Target, the Clp protease adapter protein ClpS from Actinomycetes: MTQPTSSPAPSEEQTSAPSWRTVVHDDPINLMSYVAWVFESYFGFDAMTANRLMMEVHTRGRAVVSSGSREAMETDVQAMHTYGLLATIEGDS

Starting nanobody: QLQLVESGGGLVQAGGSMRLSCAASRNLGGQLMGWHRQAPGKQRELVAKISGRRIEYADSVKGRFTISRDNTKNTVYLQMNSLKVEDTAVYYCAANAVPEMRRYWGQGTQVTVSS

This is the structural model for those sequences.
């Protein structure tokens, strides 16, 4: 029942490394140009990056568009839903 | 239709500070808003933009200018500190309107920095 002692200071020097991601999924309704516009307008990507991510959604069915804390990713997912896109959160749970 | 109205420009001495405001006619949430400027004889250039949680600044203003957004007032701000004569320009507010798939611009506000 006793837990092993861990060494939290050096190995627990938790960097705020992102552990959650916002994923946008392909959908049958939205135009590809609209999806790219949302990526540019909400995430601040340049047009080239926005189009590349949109093509990844289209060709691979999904793309990671953001990463960070759970709360930040939930905010991004909610924004995607507001714009009519299909989005989910993924994390290392 | 989206309308953007800038305010806060004017004359200021070098080393001084000034805050610009841009009020949008409706809530834009996390949609991209930003500031561009155009000095006489120069092309319009990005100064700062904010979208979602991301903020980007032109290299020439990093550390001196701060962009922020108050969604309860549909307003984006540009706090300009340590102003230099080369910051003299017309400053334009811009926003991407996601449903319209269009970028909108304000009419601009003059900032003049005197030595």
């Amino acid at each position: 029942m006793t837990q092993p002692t861990s060494s939290p200071a050096p190995s627990e020097e938790q960097t705020s490394a992102p552990s959650w991601r916002t994923v946008v999924h392909d959908d049958p309704i939205n135009l590809m140009s609209y999806v790219a516009w949302v990526f540019e307008s909400y995430f601040g990507f340049d047009a080239m990056t926005a189009n590349r991510l949109m093509m990844e959604v289209h060709t691979r069915g999904r793309a990671v568009v953001s990463s960070g804390s759970r709360e930040a990713m939930e905010t991004d997912v909610q924004a995607m839903h507001t714009y009519g896109l299909l989005a989910t959160i993924e994390g290392d749970s | 239709q989206l309308q953007l109205v800038e305010s806060g420009g004017g004359l200021v001495q070098a080393g001084g500070s000034m805050r610009l405001s841009c009020a949008a006619s409706r809530n834009l949430g996390g949609q991209l808003m930003g500031w561009h400027r155009q000095a006489p004889g120069k092309q319009r250039e990005l100064v700062a933009k904010i979208s979602g949680r991301r903020i980007e600044y032109a290299d020439s203003v990093k550390g001196r200018f701060t962009i922020s957004r108050d969604n309860t007032k549909n307003t984006v701000y540009l706090q300009m500190n340590s102003l230099k004569v080369e910051d003299t320009a017309v400053y334009y507010c811009a926003a991407n309107a996601v449903p319209e798939m269009r970028r909108y611009w304000g009419q601009g506000t003059q900032v003049t920095v005197s030595s």

The site is mostly helical and rich in aromatic residues. The nanobody's CDR3 lies against target Tyr34, Trp37 and Tyr83, CDR1 meets target Ser41 and Tyr83, and CDR2 follows the target backbone from Tyr42 to Gly44 and reaches Asp76. Numbering is sequential along each chain. All structures and binding effects here are computed from modelled interfaces, not measured. Each mutant is compared with the parent, the best design so far.

How is R54S categorised: affinity-enhancing, affinity-reducing or affinity-neutral?

Result: Affinity-reducing, by prediction, so Arg54 stays. Serine keeps this CDR2 position's hydrogen bond to the backbone of target Phe43. Neighbouring binder Arg53 loses its bond to target Ser66, but other CDR2 contacts form, leaving the cause unclear.

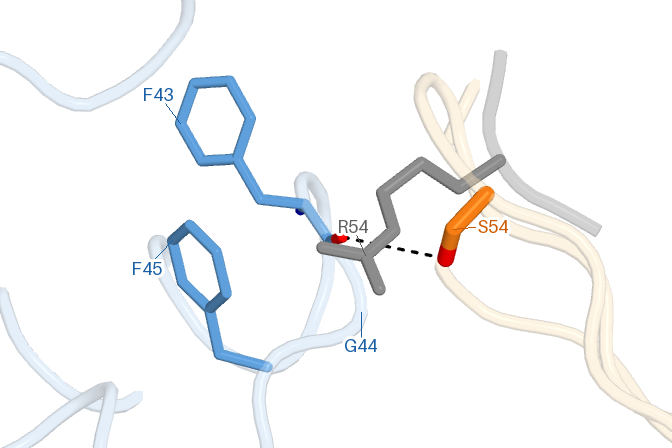
R54S beside target Phe43, Gly44 and Phe45, with the old side chain gray, the new one orange and target residues blue. Dashes in these pictures mark polar contacts in a single prediction; the text follows the consensus of the predictions, so the two can differ.

Should I worry that M101W might harm binding?

Result: Yes, binding is predicted to worsen, and Met101 stays. Both CDR3 side chains rest on target Ser33, Tyr34 and Trp37, but with tryptophan the nanobody shifts, perhaps to accommodate the ring. It gains hydrogen bonds to target Thr82 and Tyr83 while losing those to the backbone of Ser41, Tyr42 and Gly44.

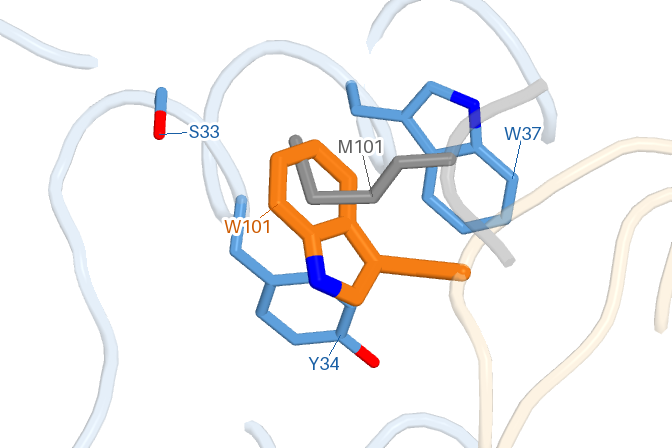
M101W with target Ser33, Tyr34 and Trp37.

Is binding preserved, improved or reduced following Q31S?

Result: Improved, in the prediction, and this mutant becomes the parent. In CDR1, Gln31 lies against target Tyr83, whereas serine touches target Ser41 instead. A shorter side chain may fit more easily here.

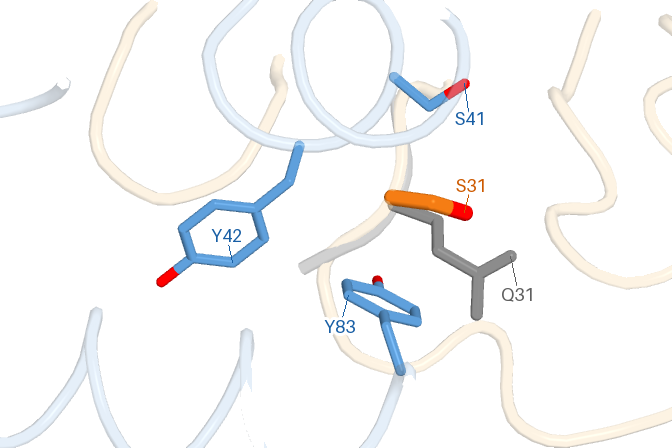
Q31S with target Ser41, Tyr42 and Tyr83.

Does A97E count as affinity-enhancing, affinity-reducing or affinity-neutral?

Result: It is predicted to be affinity-reducing and is dropped. This CDR3 residue bonds to target Trp37 through its backbone either way. Glutamate adds a charge with no evident partner, and binder Ser31 leaves target Ser41, which together may outweigh new hydrogen bonds from binder Lys49 and Ser51.

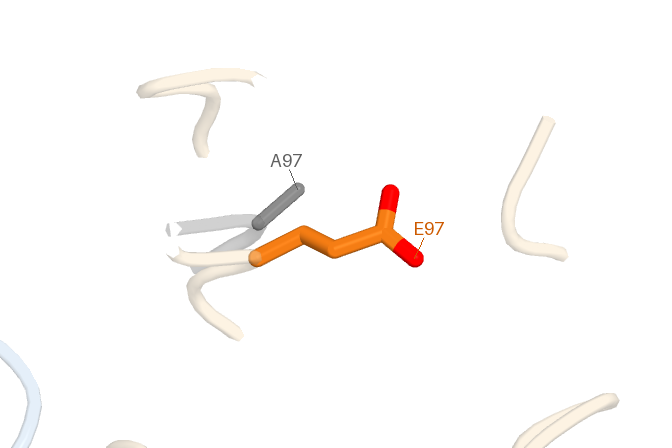
A97E, with no target residue near enough to be drawn.

Is P99F a reason to worry about binding?

Result: No, it is expected to enhance binding and is carried forward. Pro99 in CDR3 has no lasting contact with the target, while phenylalanine settles against target Tyr83, a plausible gain from pairing aromatic rings. Binder Val98 also trades packing against target Trp37 for a backbone hydrogen bond to it.

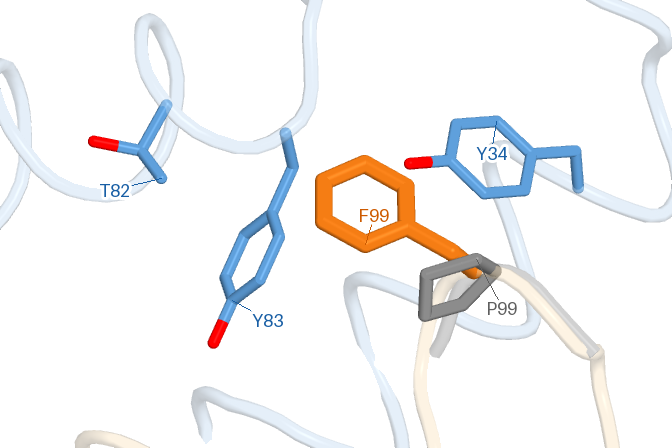
P99F with target Tyr34, Thr82 and Tyr83.

Does S51T preserve, improve or reduce binding?

Result: Predicted binding is preserved, and the parent is unchanged. Ser51 in CDR2 hydrogen-bonds to the backbone of target Gly44. Threonine instead touches target Tyr42 and bonds to its backbone, while binder Gly52 loses its own bond there. The exchange appears roughly even.

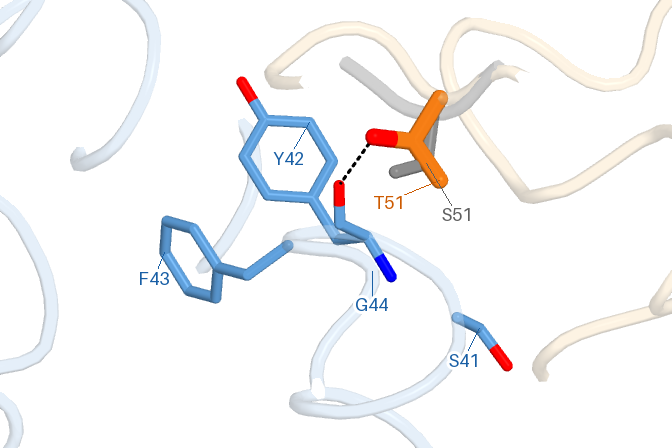
S51T with the target stretch from Ser41 to Gly44.

Which describes N96L: affinity-enhancing, affinity-reducing or affinity-neutral?

Result: Strongly affinity-reducing, as modelled, so Asn96 stays. This CDR3 asparagine sits against target Trp37 and Ser41 and hydrogen-bonds to the serine. Leucine keeps the packing and adds target Glu40, but its side chain cannot make that bond, a likely cost. A new salt bridge from binder Arg103 to Glu40 does not compensate.

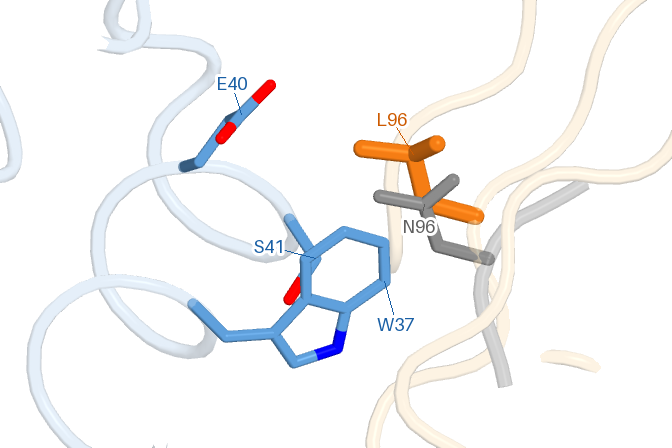
N96L with target Trp37, Glu40 and Ser41.

Should I be concerned about binding with F99E?

Result: Yes, binding is predicted to weaken, so Phe99 remains. Glutamate only grazes target Tyr83, where phenylalanine makes steady contact. This supports the idea that the tyrosine ring favors a nonpolar partner here.

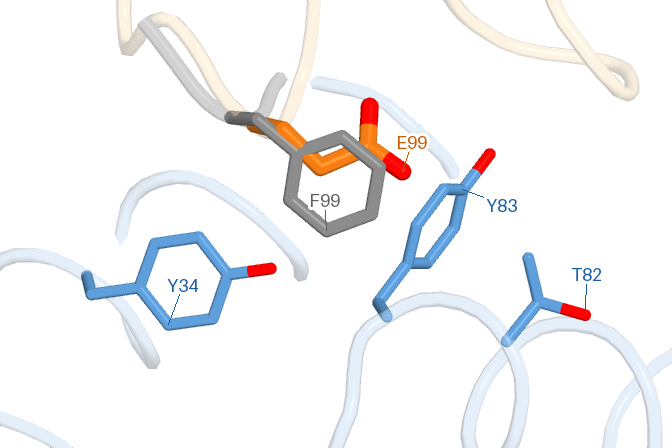
F99E with target Tyr34, Thr82 and Tyr83.

After M101V, is binding preserved, improved or reduced?

Result: Reduced, by prediction, and the mutation is dropped. Valine still meets target Tyr34 and Trp37 but no longer reaches Ser33. Since tryptophan also fares worse, methionine's combination of length and flexibility seems to suit this spot.

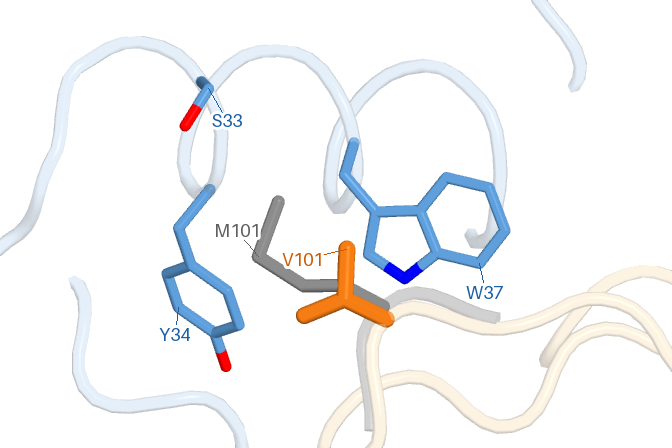
M101V with target Ser33, Tyr34 and Trp37.

Is G52A affinity-enhancing, affinity-reducing or affinity-neutral?

Result: Affinity-enhancing, as computed, and it joins Q31S+P99F in the parent. Alanine retains the backbone-to-backbone hydrogen bond with target Tyr42 and adds packing against that residue, probably through its methyl group. Binder Ser51 and Arg53 gain bonds to the backbone of target Phe43 and Ala72, respectively, suggesting a better-seated CDR2, although binder Lys49 loses its bond to target Gly44.

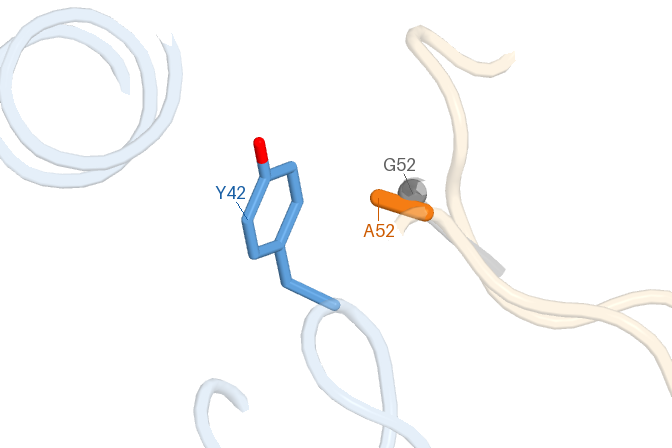
G52A with target Tyr42.

Should I worry about what S51H does to binding?

Result: Yes, binding is predicted to worsen sharply, and Ser51 stays. Serine's hydrogen bonds to the backbone of target Phe43 and Gly44 give way to simple packing. Binder Arg53 and Arg54 also stop resting on Phe43, as though the bulky ring pushes the loop away.

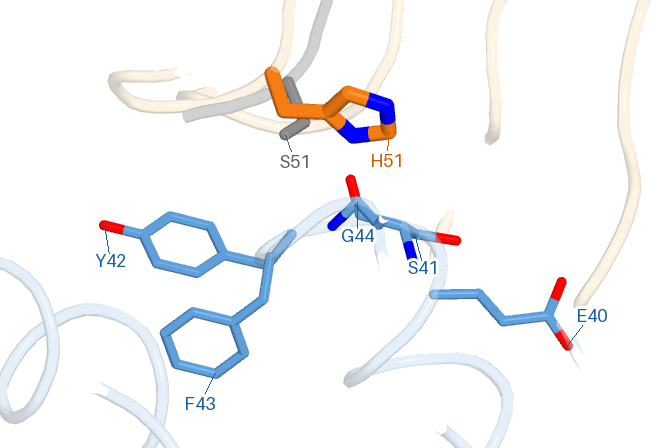
S51H with the target stretch from Glu40 to Gly44.

Is binding preserved, improved or reduced with R103S?

Result: Preserved, in the prediction, and the parent keeps Arg103. This CDR3 arginine only brushes target Trp37 and Glu40, and serine just skims Trp37. There seems to be little to lose at this edge of the interface.

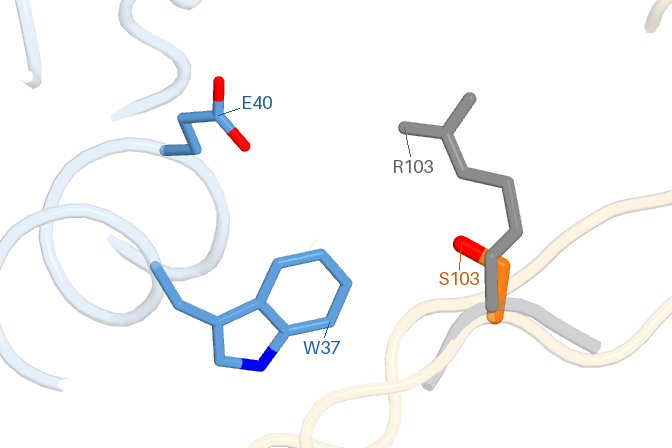
R103S with target Trp37 and Glu40.

Where does R53Y fall: affinity-enhancing, affinity-reducing or affinity-neutral?

Result: Affinity-reducing, by prediction, so Arg53 stays. Arginine forms a salt bridge with target Asp76 and bonds to the backbone of Ala72. Tyrosine packs more widely, adding target Tyr42 and Ser66, but offers Asp76 only an uncharged hydrogen-bond partner. The lost charge pairing probably matters, as may the loss of binder Ser51's bonds to the target backbone.

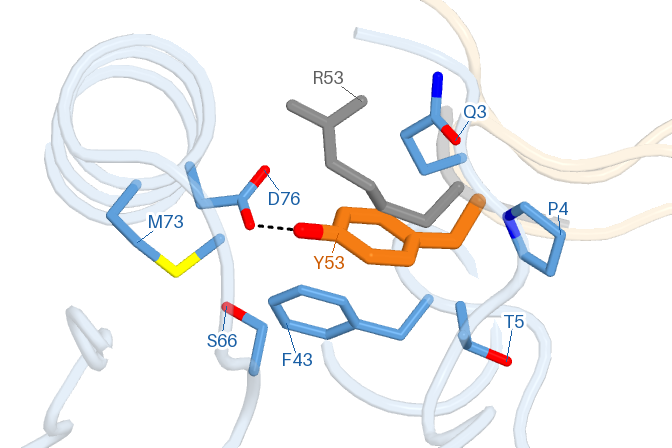
R53Y with target residues including Phe43, Ser66, Met73 and Asp76.

Is S31H cause for concern about binding?

Result: Yes, weaker binding is expected, and Ser31 stays. Serine by now hardly touches target Ser41, whereas histidine lies against target Tyr83 and hydrogen-bonds to it. However, binder Val98 loses its packing against target Tyr34. As with glutamine, a larger residue reaching Tyr83 from here seems to cost more than it brings.

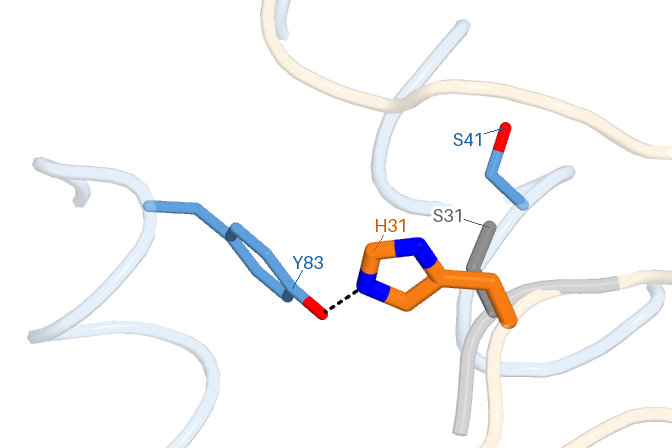
S31H with target Ser41 and Tyr83.

Does V98I leave binding preserved, improved or reduced?

Result: Preserved, as modelled, so the parent stands. Isoleucine keeps valine's contacts with target Tyr34 and Tyr83 and its backbone hydrogen bond to target Trp37. It also reaches target Ser41, with no clear benefit.

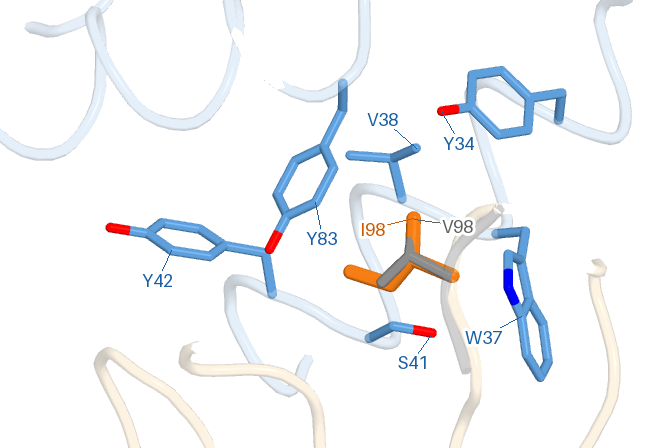
V98I with target residues including Tyr34, Trp37, Ser41 and Tyr83.

How is N96I classed: affinity-enhancing, affinity-reducing or affinity-neutral?

Result: It is predicted to be affinity-reducing and is not kept. Like leucine, isoleucine contacts target Trp37, Glu40 and Ser41 without asparagine's hydrogen bond to Ser41. Contacts elsewhere rearrange, with binder Ala52 losing its backbone bond to target Tyr42. The penalty is smaller than leucine's, but both point to a need for a polar group here.

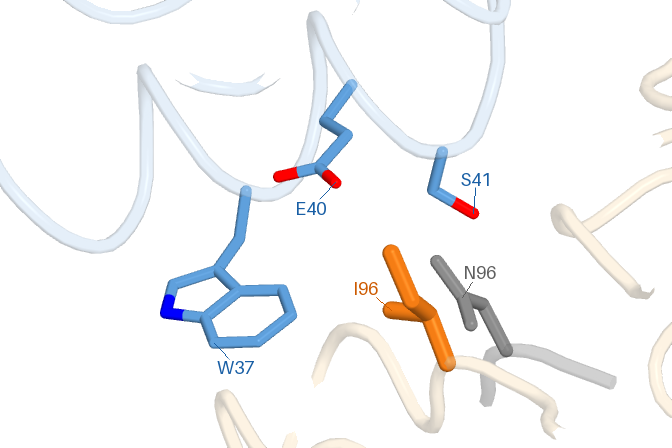
N96I with target Trp37, Glu40 and Ser41.

Should I worry that V98L might hurt binding?

Result: Yes, binding is predicted to worsen, and Val98 stays. Leucine keeps valine's contacts and adds target Ser41, just as isoleucine does, but this time binder Asn96 stops packing against that serine. Branching farther from the backbone may crowd this neighbour.

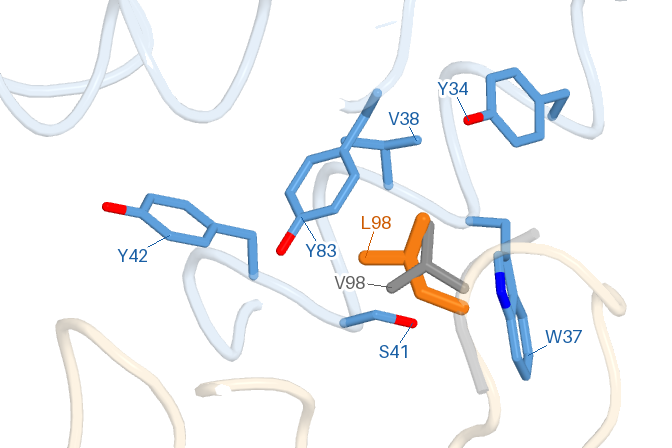
V98L with target residues including Tyr34, Trp37, Ser41 and Tyr83.

Is binding preserved, improved or reduced following S51K?

Result: Greatly reduced, by prediction, so Ser51 remains. Lysine lies against target Phe43 and Gly44 without serine's hydrogen bonds to their backbone. Binder Ala52 loses its bond to target Tyr42, and binder Arg53 swaps its bond to target Ala72 for one to Ser66. As with histidine, the side chain seems too large for this close approach.

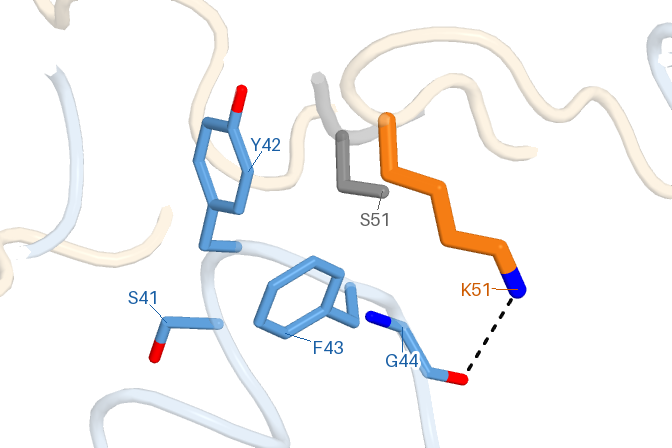
S51K with the target stretch from Ser41 to Gly44.

The best design overall is Q31S+G52A+P99F. It is predicted to bind far better than the starting nanobody, and its interface is modelled with confidence.

Final sequence: QLQLVESGGGLVQAGGSMRLSCAASRNLGGSLMGWHRQAPGKQRELVAKISARRIEYADSVKGRFTISRDNTKNTVYLQMNSLKVEDTAVYYCAANAVFEMRRYWGQGTQVTVSS

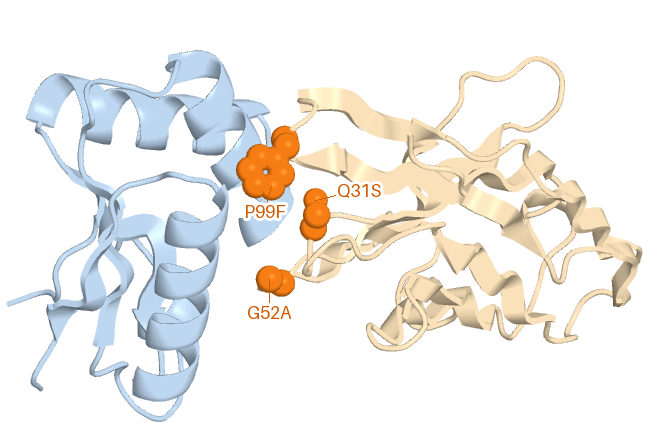
The whole final complex, with the target pale blue, the binder pale orange and the side chains that differ from the start as orange spheres.

What does this target want from a binder?

In CDR2, the predictions favor a close fit along target Tyr42 to Gly44: a small hydroxyl-bearing residue at binder position 51, alanine over glycine at 52, arginine at 53 to pair with target Asp76, and arginine over serine at 54.

In CDR3, they favor asparagine at 96 to hydrogen-bond with target Ser41, which binder Leu32 also holds from CDR1. Nonpolar side chains then cover the target's aromatic patch: valine or isoleucine at 98, phenylalanine at 99 against Tyr83, and methionine at 101 across Ser33, Tyr34 and Trp37. Binder position 31 does best with a small serine, and 103 tolerates losing its charge.

The largest predicted penalties come from bulky residues at 51 and leucine at 96. Isoleucine at 96, glutamate at 97 or 99, leucine at 98, and valine or tryptophan at 101 are also disfavored. Extra contacts seem to help only when the existing hydrogen bonds and packing remain largely in place.